# Mutating a minibinder against a GntR-type helix-turn-helix protein

The target is an HTH GntR-type domain-containing protein from Actinomycetes, and the binder is a helical miniprotein of 93 residues.

Target sequence: MRIVCEMREGWLTGGQVYRQIADRLRERITTRAYAPGTALPSETVLAAEFRVARNTVRRAFRILEDERLIVTVPSMGRVVLAADGGTTDVAYRYQVIARALRERIERQEFGPGDALPSEAELRWLYAASRNTVRLAFAQLEREGLVVSIQGKGRFVRTTPETS

Starting binder: SSPVLEALRREAPKYANDFEGLLDLMEEFRNDLLAYAARNPGVTLESARADVKAAYDTVFAIMADAGKYTEQQYADMREDGRDLLGIIDAMLQ

Co-folded model of the target and the binder:
Amino acid sequence: MRIVCEMREGWLTGGQVYRQIADRLRERITTRAYAPGTALPSETVLAAEFRVARNTVRRAFRILEDERLIVTVPSMGRVVLAADGGTTDVAYRYQVIARALRERIERQEFGPGDALPSEAELRWLYAASRNTVRLAFAQLEREGLVVSIQGKGRFVRTTPETS
Amino acid sequence: SSPVLEALRREAPKYANDFEGLLDLMEEFRNDLLAYAARNPGVTLESARADVKAAYDTVFAIMADAGKYTEQQYADMREDGRDLLGIIDAMLQ
Repeated sequence: MRIVCEMREGWLTGGQVYRQIADRLRERITTRAYAPGTALPSETVLAAEFRVARNTVRRAFRILEDERLIVTVPSMGRVVLAADGGTTDVAYRYQVIARALRERIERQEFGPGDALPSEAELRWLYAASRNTVRLAFAQLEREGLVVSIQGKGRFVRTTPETS
Repeated sequence: SSPVLEALRREAPKYANDFEGLLDLMEEFRNDLLAYAARNPGVTLESARADVKAAYDTVFAIMADAGKYTEQQYADMREDGRDLLGIIDAMLQ
């Protein structure tokens, strides 16, 4: 009996707990407690907060992804998307920027070792937030096309070679 | 074993080919076990742990018999079981 008495406070009950978690996280996103372009707390952190299995948190994240409130970025976790009147253009915008940069690299507009446009230039060119541009670069880094050099920016990855 | 565990054993085969359904069932099991424990002072934390382990053993047996699940799905369900047992254990503090 004592276990359950303590559990009534702070524990989610009723059906489909993962939906209740999704509702709480959605509220945090819409009130800007989680700002656009930032990552949500990890599965482990949220599972501990809500006292649920990590799978339950993943299912809540899936709801939020389906509603296009967040996107999963392997290098950053789950990233909050900016509202755009009911579409998920922010998620597609960084993929569009990444694809555009990839195509420019493939056409040799930027050769190996060349500096890519700065975050500021890309924000202006694509009318995009800083975090959207950073997501685009992260995608290109994961694809092996781009390297980030601390203090200097992003560059087209050079291929190892022997002369 | 508790009537919550017996209900899970009855329901789980219906979801033998539905991984999301098995996860739904385990979330329902958690809630039902906690509600049952609230109404029944004879439920100990030790008996609750035993019921949780038995429930996941039942689910693993069903998954194995279905023969269609990936190693990742097994790993996710094992993680699910460790997470629920960890929650029960933390309540013993």

The target's site includes helical residues Val17, Tyr18, Arg54, Asn55, Thr56, Arg58 and Arg59, together with loop residues Ile3, Trp11, Leu12, Gly14 to Gln16 and Arg51 to Ala53. All structures and outcomes here come from computed predictions of the interface, rather than from measurements.

Each mutant is made from, and compared with, the best binder so far, called the working design. Below, residues belong to the binder unless marked as the target's.

## Mutant 1

Is predicted binding preserved, improved or reduced following p.Glu79Asp and p.Asp80Asn?

Result: Reduced. In helix 4, Glu79 forms salt bridges with target Arg54 and Arg58, while Asp80 hydrogen-bonds to target Asn55. The mutant cannot be placed reliably on the target. Shortening one acid and neutralizing the other may suit this basic patch poorly, but their effects cannot be separated.

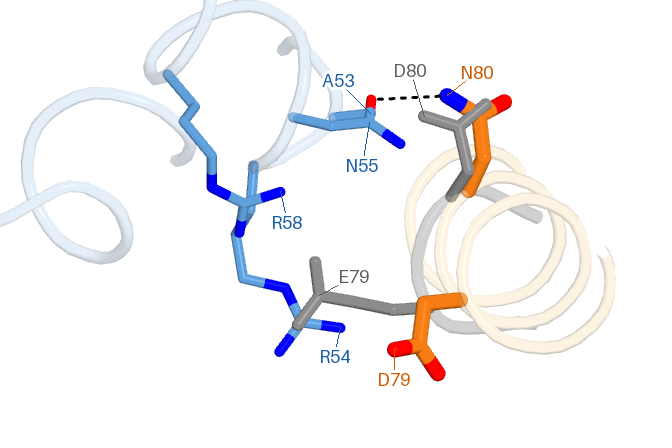
Mutations p.Glu79Asp and p.Asp80Asn near target Ala53, Arg54, Asn55 and Arg58, with old side chains gray, new ones orange and target residues blue. Dashes in these pictures mark polar contacts in a single prediction; a bond that most other predictions lack is treated as absent in the text.

## Mutant 2

Imagine a binder differing from the working design only by p.Leu23Tyr. How would its predicted affinity compare?

Result: Far lower. Leu23, in helix 2, rests against target Asn55 and Arg59. With tyrosine, no convincing complex emerges, perhaps because the larger, rigid ring does not fit leucine's space.

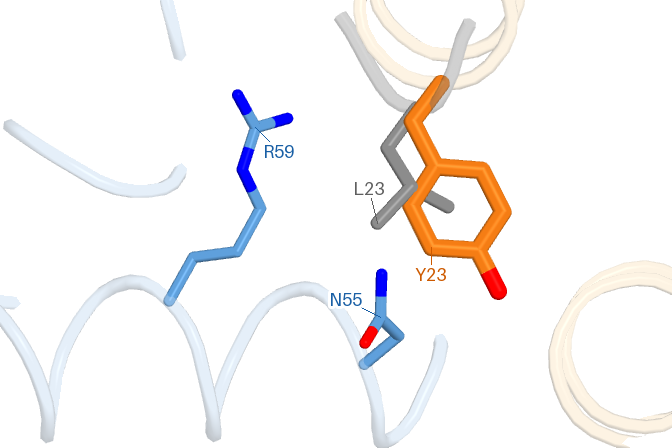
Mutation p.Leu23Tyr beside target Asn55 and Arg59.

## Mutant 3

Can p.Arg39Met be regarded as beneficial for modelled engagement of the target?

Result: No, it is predicted to be detrimental. Arg39, in helix 2, only grazes target Met1, and the mutant's placement is uncertain. Methionine removes a positive charge, but so faint a contact does not explain the decline.

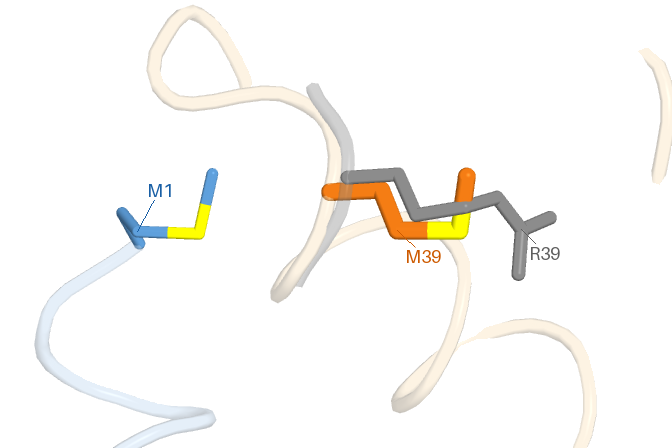
Mutation p.Arg39Met overlaid on the working design's pose, near target Met1.

## Mutant 4

How is p.Glu79Tyr predicted to fare against the target, compared with the working design?

Result: It fares far worse. Glu79 lies against target Arg54 and pairs with the charges of target Arg54 and Arg58. A bulky, neutral tyrosine cannot form those salt bridges, which may be why no dependable binding arrangement appears.

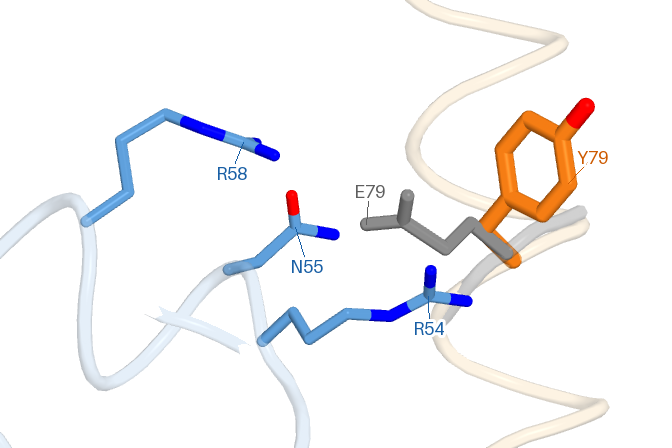
Mutation p.Glu79Tyr with target Arg54, Asn55 and Arg58.

## Mutant 5

What change in predicted affinity results from p.Met77Tyr?

Result: Predicted affinity falls sharply. Met77, in helix 4, has no lasting contact with the target, so contacts do not explain why the modelled complex becomes unreliable. The ring might disturb packing among the binder's own helices.

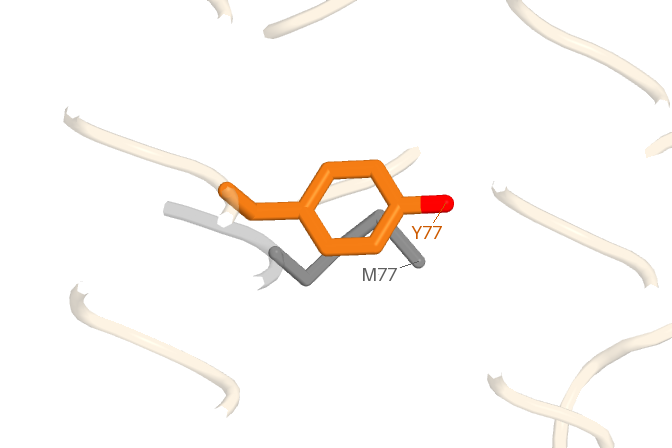
Mutation p.Met77Tyr, with no target residue close enough to draw.

## Mutant 6

Where does p.Glu27Arg stand relative to the working design in predicted binding?

Result: Far behind. Glu27, in helix 2, touches and hydrogen-bonds to target Thr56 and forms a salt bridge with target Arg59. The mutant has no well-defined position on the target. Arginine probably brings both repulsion and a hydrogen-bond donor where an acceptor fits.

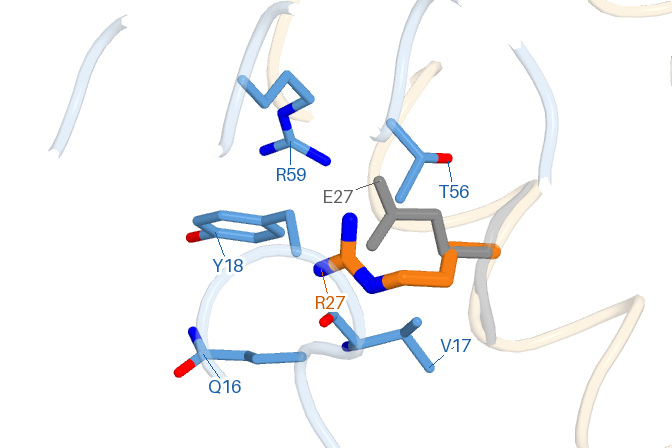
Mutation p.Glu27Arg overlaid on the working design's pose, with target Gln16, Val17, Tyr18, Thr56 and Arg59.

## Mutant 7

Is computed binding preserved, improved or reduced following p.Asp83Val?

Result: Greatly reduced. Asp83, in helix 4, sits against target Ala53 and Arg54, hydrogen-bonding to that arginine's backbone and pairing with its charge. Nonpolar valine can supply neither polar interaction, a likely reason the mutant docks without confidence.

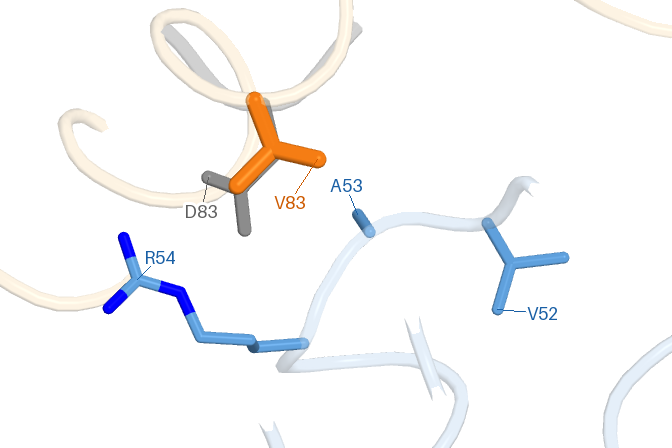
Mutation p.Asp83Val overlaid on the working design's pose, with target Val52, Ala53 and Arg54.

## Mutant 8

Suppose the only mutation is p.Arg30Tyr. How would the expected affinity compare?

Result: Lower than the working design's. From helix 2, Arg30 hydrogen-bonds to the backbone of target Arg51. Tyrosine leaves the binding geometry unresolved. Its hydroxyl can donate a hydrogen bond, but a flexible, positive side chain may reach that backbone more easily.

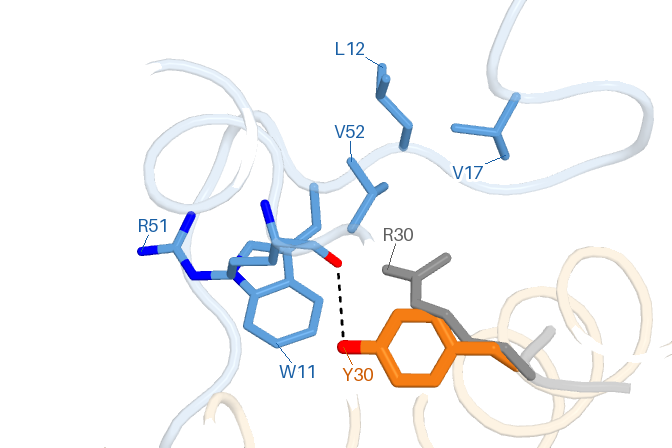
Mutation p.Arg30Tyr among target Trp11, Leu12, Val17, Arg51 and Val52.

## Mutant 9

Can p.Glu28Asn with p.Leu84His be regarded as beneficial for predicted engagement?

Result: Yes, the pair is beneficial, and both enter the working design. Neither original residue contacts the target consistently. Now Asn28, in helix 2, brushes target Gly14 to Val17, and His84, in helix 4, leans on target Ala53.

The binder also shifts. Glu20 gains a backbone hydrogen bond to target Arg59, while Glu27 gains packing against target Val52 and a hydrogen bond to the backbone of target Ala53. Target Arg59 loses its packing with Leu23 and its salt bridge with Glu27. A closer fit to the target's loops may outweigh these losses, though neither mutation alone can be credited.

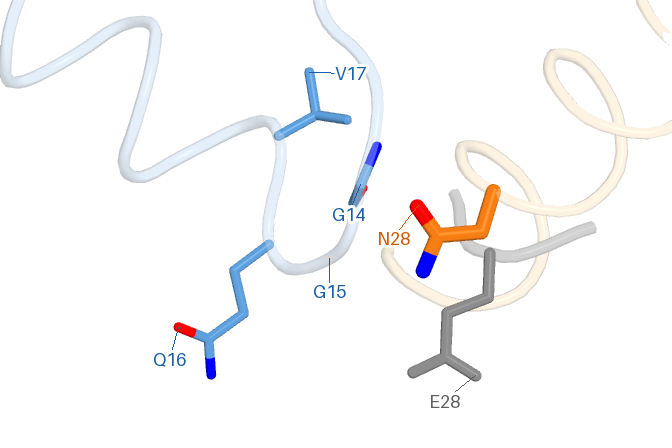
Mutation p.Glu28Asn beside target Gly14, Gly15, Gln16 and Val17.

## Mutant 10

How does p.Glu20Ala fare in the predictions, compared with the working design?

Result: It fares far worse. Glu20, in helix 2, lies against target Arg59 and forms salt bridges with target Arg59 and Arg62. Alanine yields no trustworthy complex. It could in principle keep the backbone hydrogen bond, so the missing acidic side chain is the likelier cause.

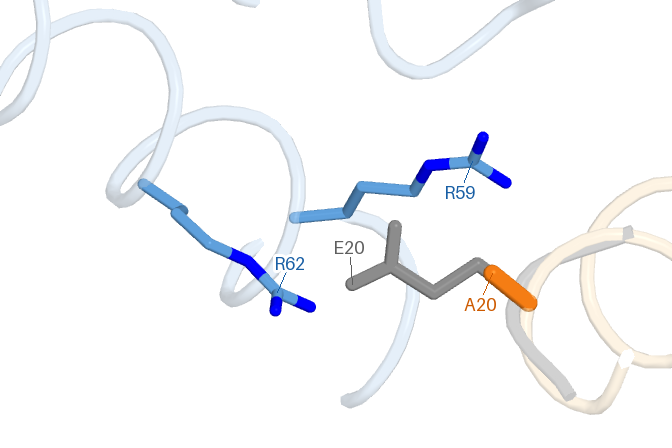
Mutation p.Glu20Ala with target Arg59 and Arg62.

## Mutant 11

How does predicted affinity change with p.Asp83Phe?

Result: It falls steeply. Asp83 still engages both the backbone and the charge of target Arg54, whereas the mutant finds no clear seat. As with valine, losing the carboxylate probably matters, and the ring may add crowding.

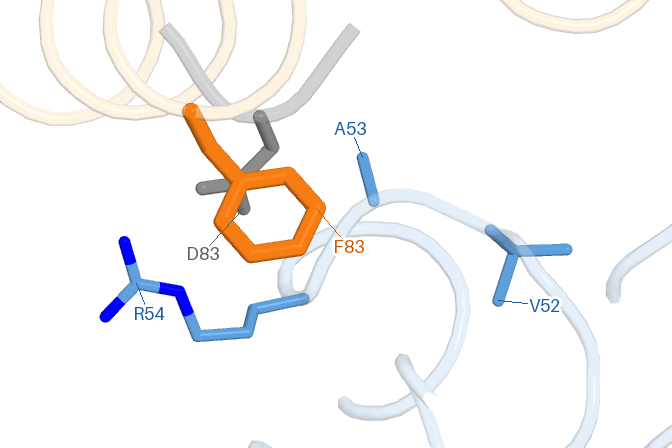
Mutation p.Asp83Phe overlaid on the working design's pose, with target Val52, Ala53 and Arg54.

## Mutant 12

In modelled binding, where does p.Glu79Lys stand relative to the working design?

Result: Behind it. Lysine puts a positive charge where Glu79 pairs with target Arg54 and Arg58, and the resulting complex is uncertain. Since neutral tyrosine also fares poorly, the lost salt bridges offer a more general explanation than repulsion alone.

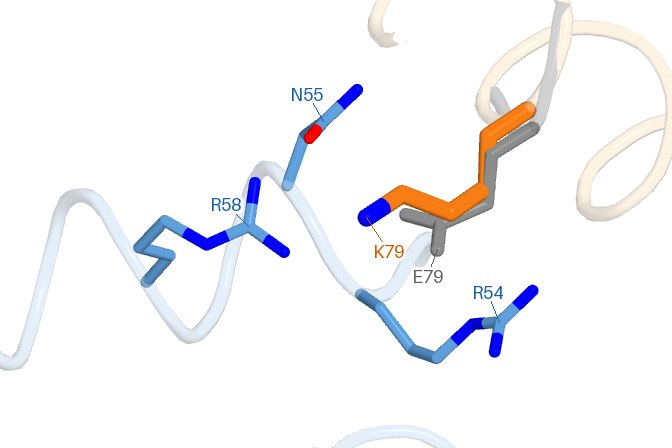
Mutation p.Glu79Lys near target Arg54, Asn55 and Arg58.

## Mutant 13

Is predicted binding preserved, improved or reduced following p.Asn31Leu and p.Ala90Ser?

Result: Reduced. In helix 2, Asn31 hydrogen-bonds to the backbone of target Leu12, whereas Leu31 merely skims target Met7, Leu12 and Val17. In helix 4, Ser90 loses alanine's faint contact with target Ile3. Leu34 also stops packing against target Trp11. The lost hydrogen bond is a plausible cause, but neither mutation is tested alone.

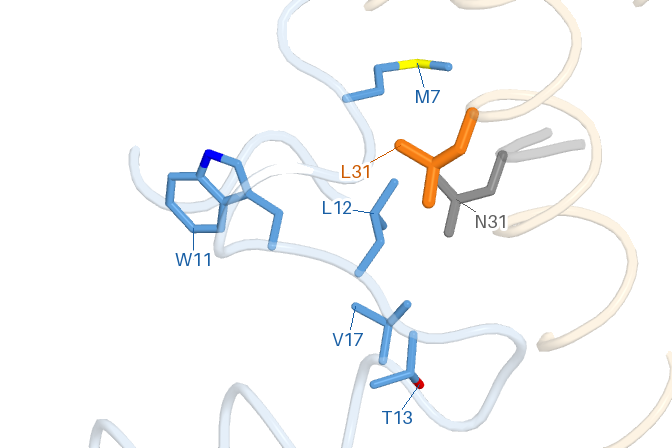
Mutation p.Asn31Leu among target Met7, Trp11, Leu12, Thr13 and Val17.

## Mutant 14

Imagine the working design altered only by p.Ala35Ile. How would its computed affinity compare?

Result: Roughly unchanged, and Ala35 stays. This helix 2 alanine has no persistent target contact, and isoleucine only just reaches target Met7. The added hydrophobic surface seems to bury too little to matter.

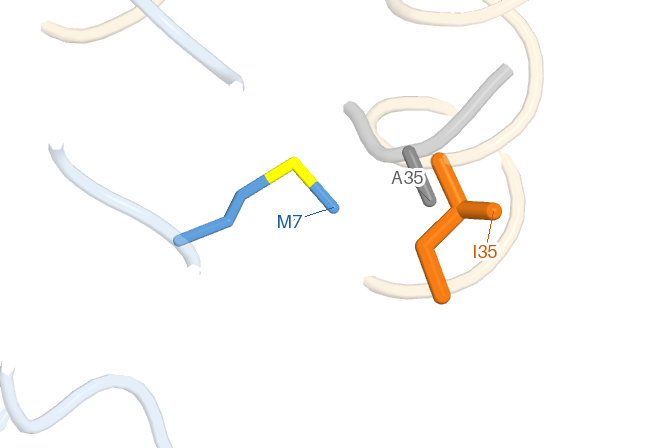
Mutation p.Ala35Ile near target Met7.

## Mutant 15

Can p.Asp83Asn be regarded as beneficial for predicted engagement?

Result: No, it is strongly detrimental. Asparagine is close to aspartate in size and can still hydrogen-bond, but it cannot form the salt bridge with target Arg54. Even this conservative mutant lacks a reliable placement, suggesting that charge is central at position 83.

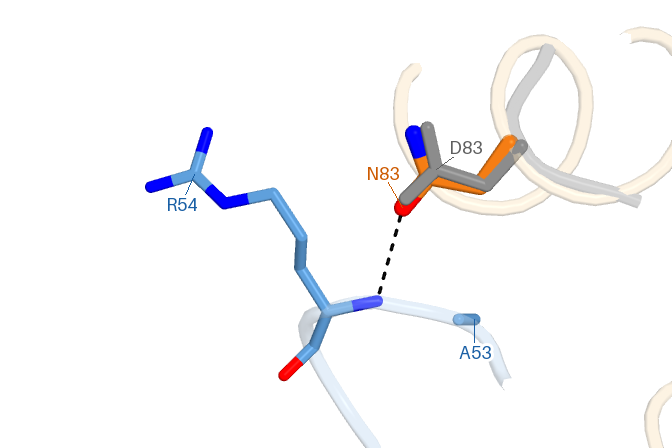
Mutation p.Asp83Asn beside target Ala53 and Arg54.

## Mutant 16

How is p.Arg30Lys expected to fare compared with the working design?

Result: It fares better and is carried forward. Lys30 keeps the hydrogen bond to the backbone of target Arg51. Elsewhere, Leu23 regains contact with target Arg59, and Leu34 parts from target Met7. Unlike tyrosine, lysine remains flexible and positive, and its smaller tip may fit more comfortably, though the contacts do not clearly explain the gain.

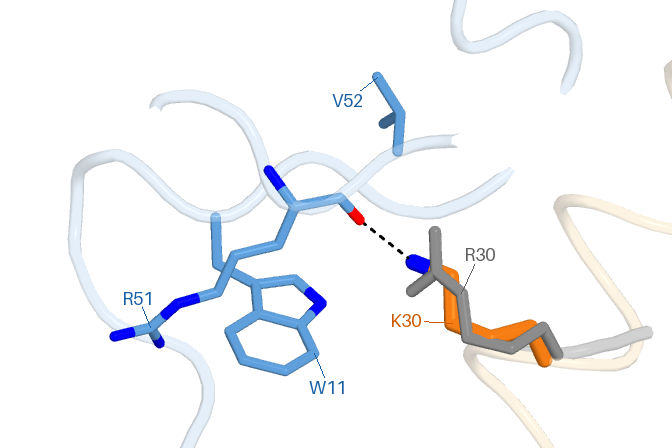
Mutation p.Arg30Lys with target Trp11, Arg51 and Val52.

## Mutant 17

What happens to predicted affinity with p.Asp80Thr?

Result: Predicted affinity rises, and Thr80 joins the working design. It exchanges aspartate's hydrogen bond to target Asn55 for packing against target Ala53. Target Asn55 also loses Leu23's packing and Asp76's backbone hydrogen bond, and Glu20 no longer packs against target Arg59. Threonine's methyl group may suit the small, nonpolar alanine well enough to offset these losses.

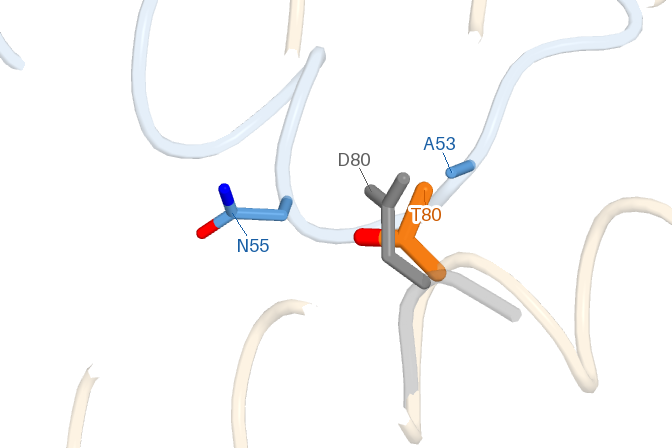
Mutation p.Asp80Thr near target Ala53 and Asn55.

## Mutant 18

Where does p.Ile87Leu stand relative to the working design in expected binding?

Result: Level with it, and Ile87 stays. Both side chains reach from helix 4 to rest on target Arg51 and Val52. Their equal size and hydrophobic character apparently matter more than where they branch.

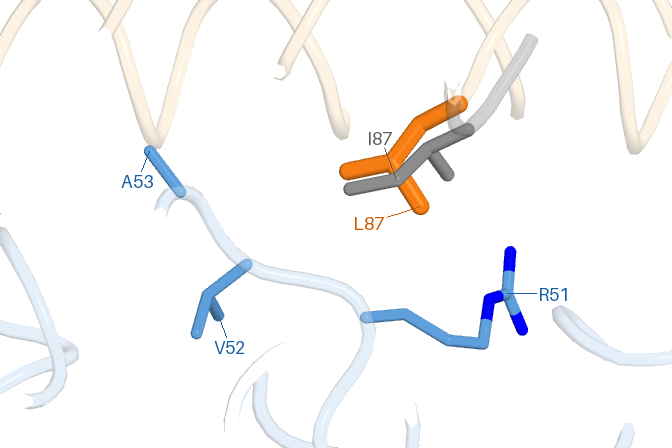
Mutation p.Ile87Leu beside target Arg51, Val52 and Ala53.

## What this target wants from a binder

The best design is mutant 17, which carries p.Glu28Asn, p.Arg30Lys, p.Asp80Thr and p.Leu84His. It is predicted to bind far better than the starting binder, with a confidently modelled interface.

Final binder: SSPVLEALRREAPKYANDFEGLLDLMENFKNDLLAYAARNPGVTLESARADVKAAYDTVFAIMADAGKYTEQQYADMRETGRDHLGIIDAMLQ

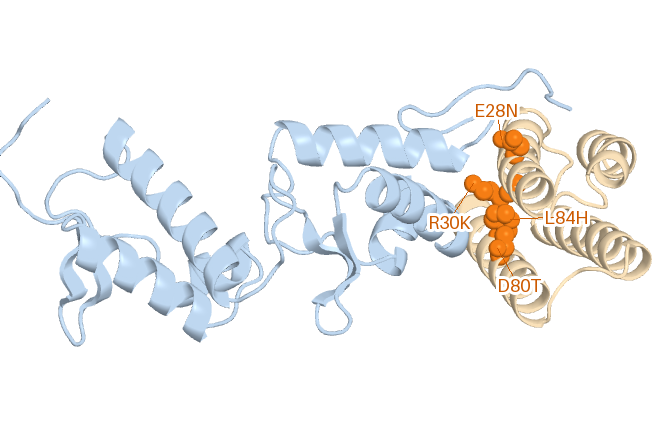
The whole final complex, with the target pale blue, the binder pale orange and side chains that differ from the start as orange spheres.

The predictions favor acids on helices 2 and 4 facing the target's arginines: Glu20 and Asp24 at target Arg59, Glu79 at target Arg54 and Arg58, and Asp83 at target Arg54. Support is strongest for Asp83, while Asp24's role rests on contacts alone.

They also favor polar side chains that reach the backbone of the target's loops. Glu27 bonds to target Ala53, Asn28 to target Gly15, Lys30 to target Arg51 and Asn31 to target Leu12. Glu27 additionally hydrogen-bonds to target Thr56, and the benefit of Asn28 is seen only together with His84.

For packing, they favor modest side chains: Leu23 on target Arg59, Thr80 on target Ala53, and isoleucine or leucine at position 87 on target Arg51 and Val52. Leu34 and Met91, neither of them varied, add hydrophobic contact with target Trp11.

The predictions disfavor removing or reversing the negative charge at positions 20, 27, 79 and 83, and placing tyrosine at 23, 30 or 77. They also favor keeping Arg39, which, like Met77, appears to matter despite making little or no contact with the target.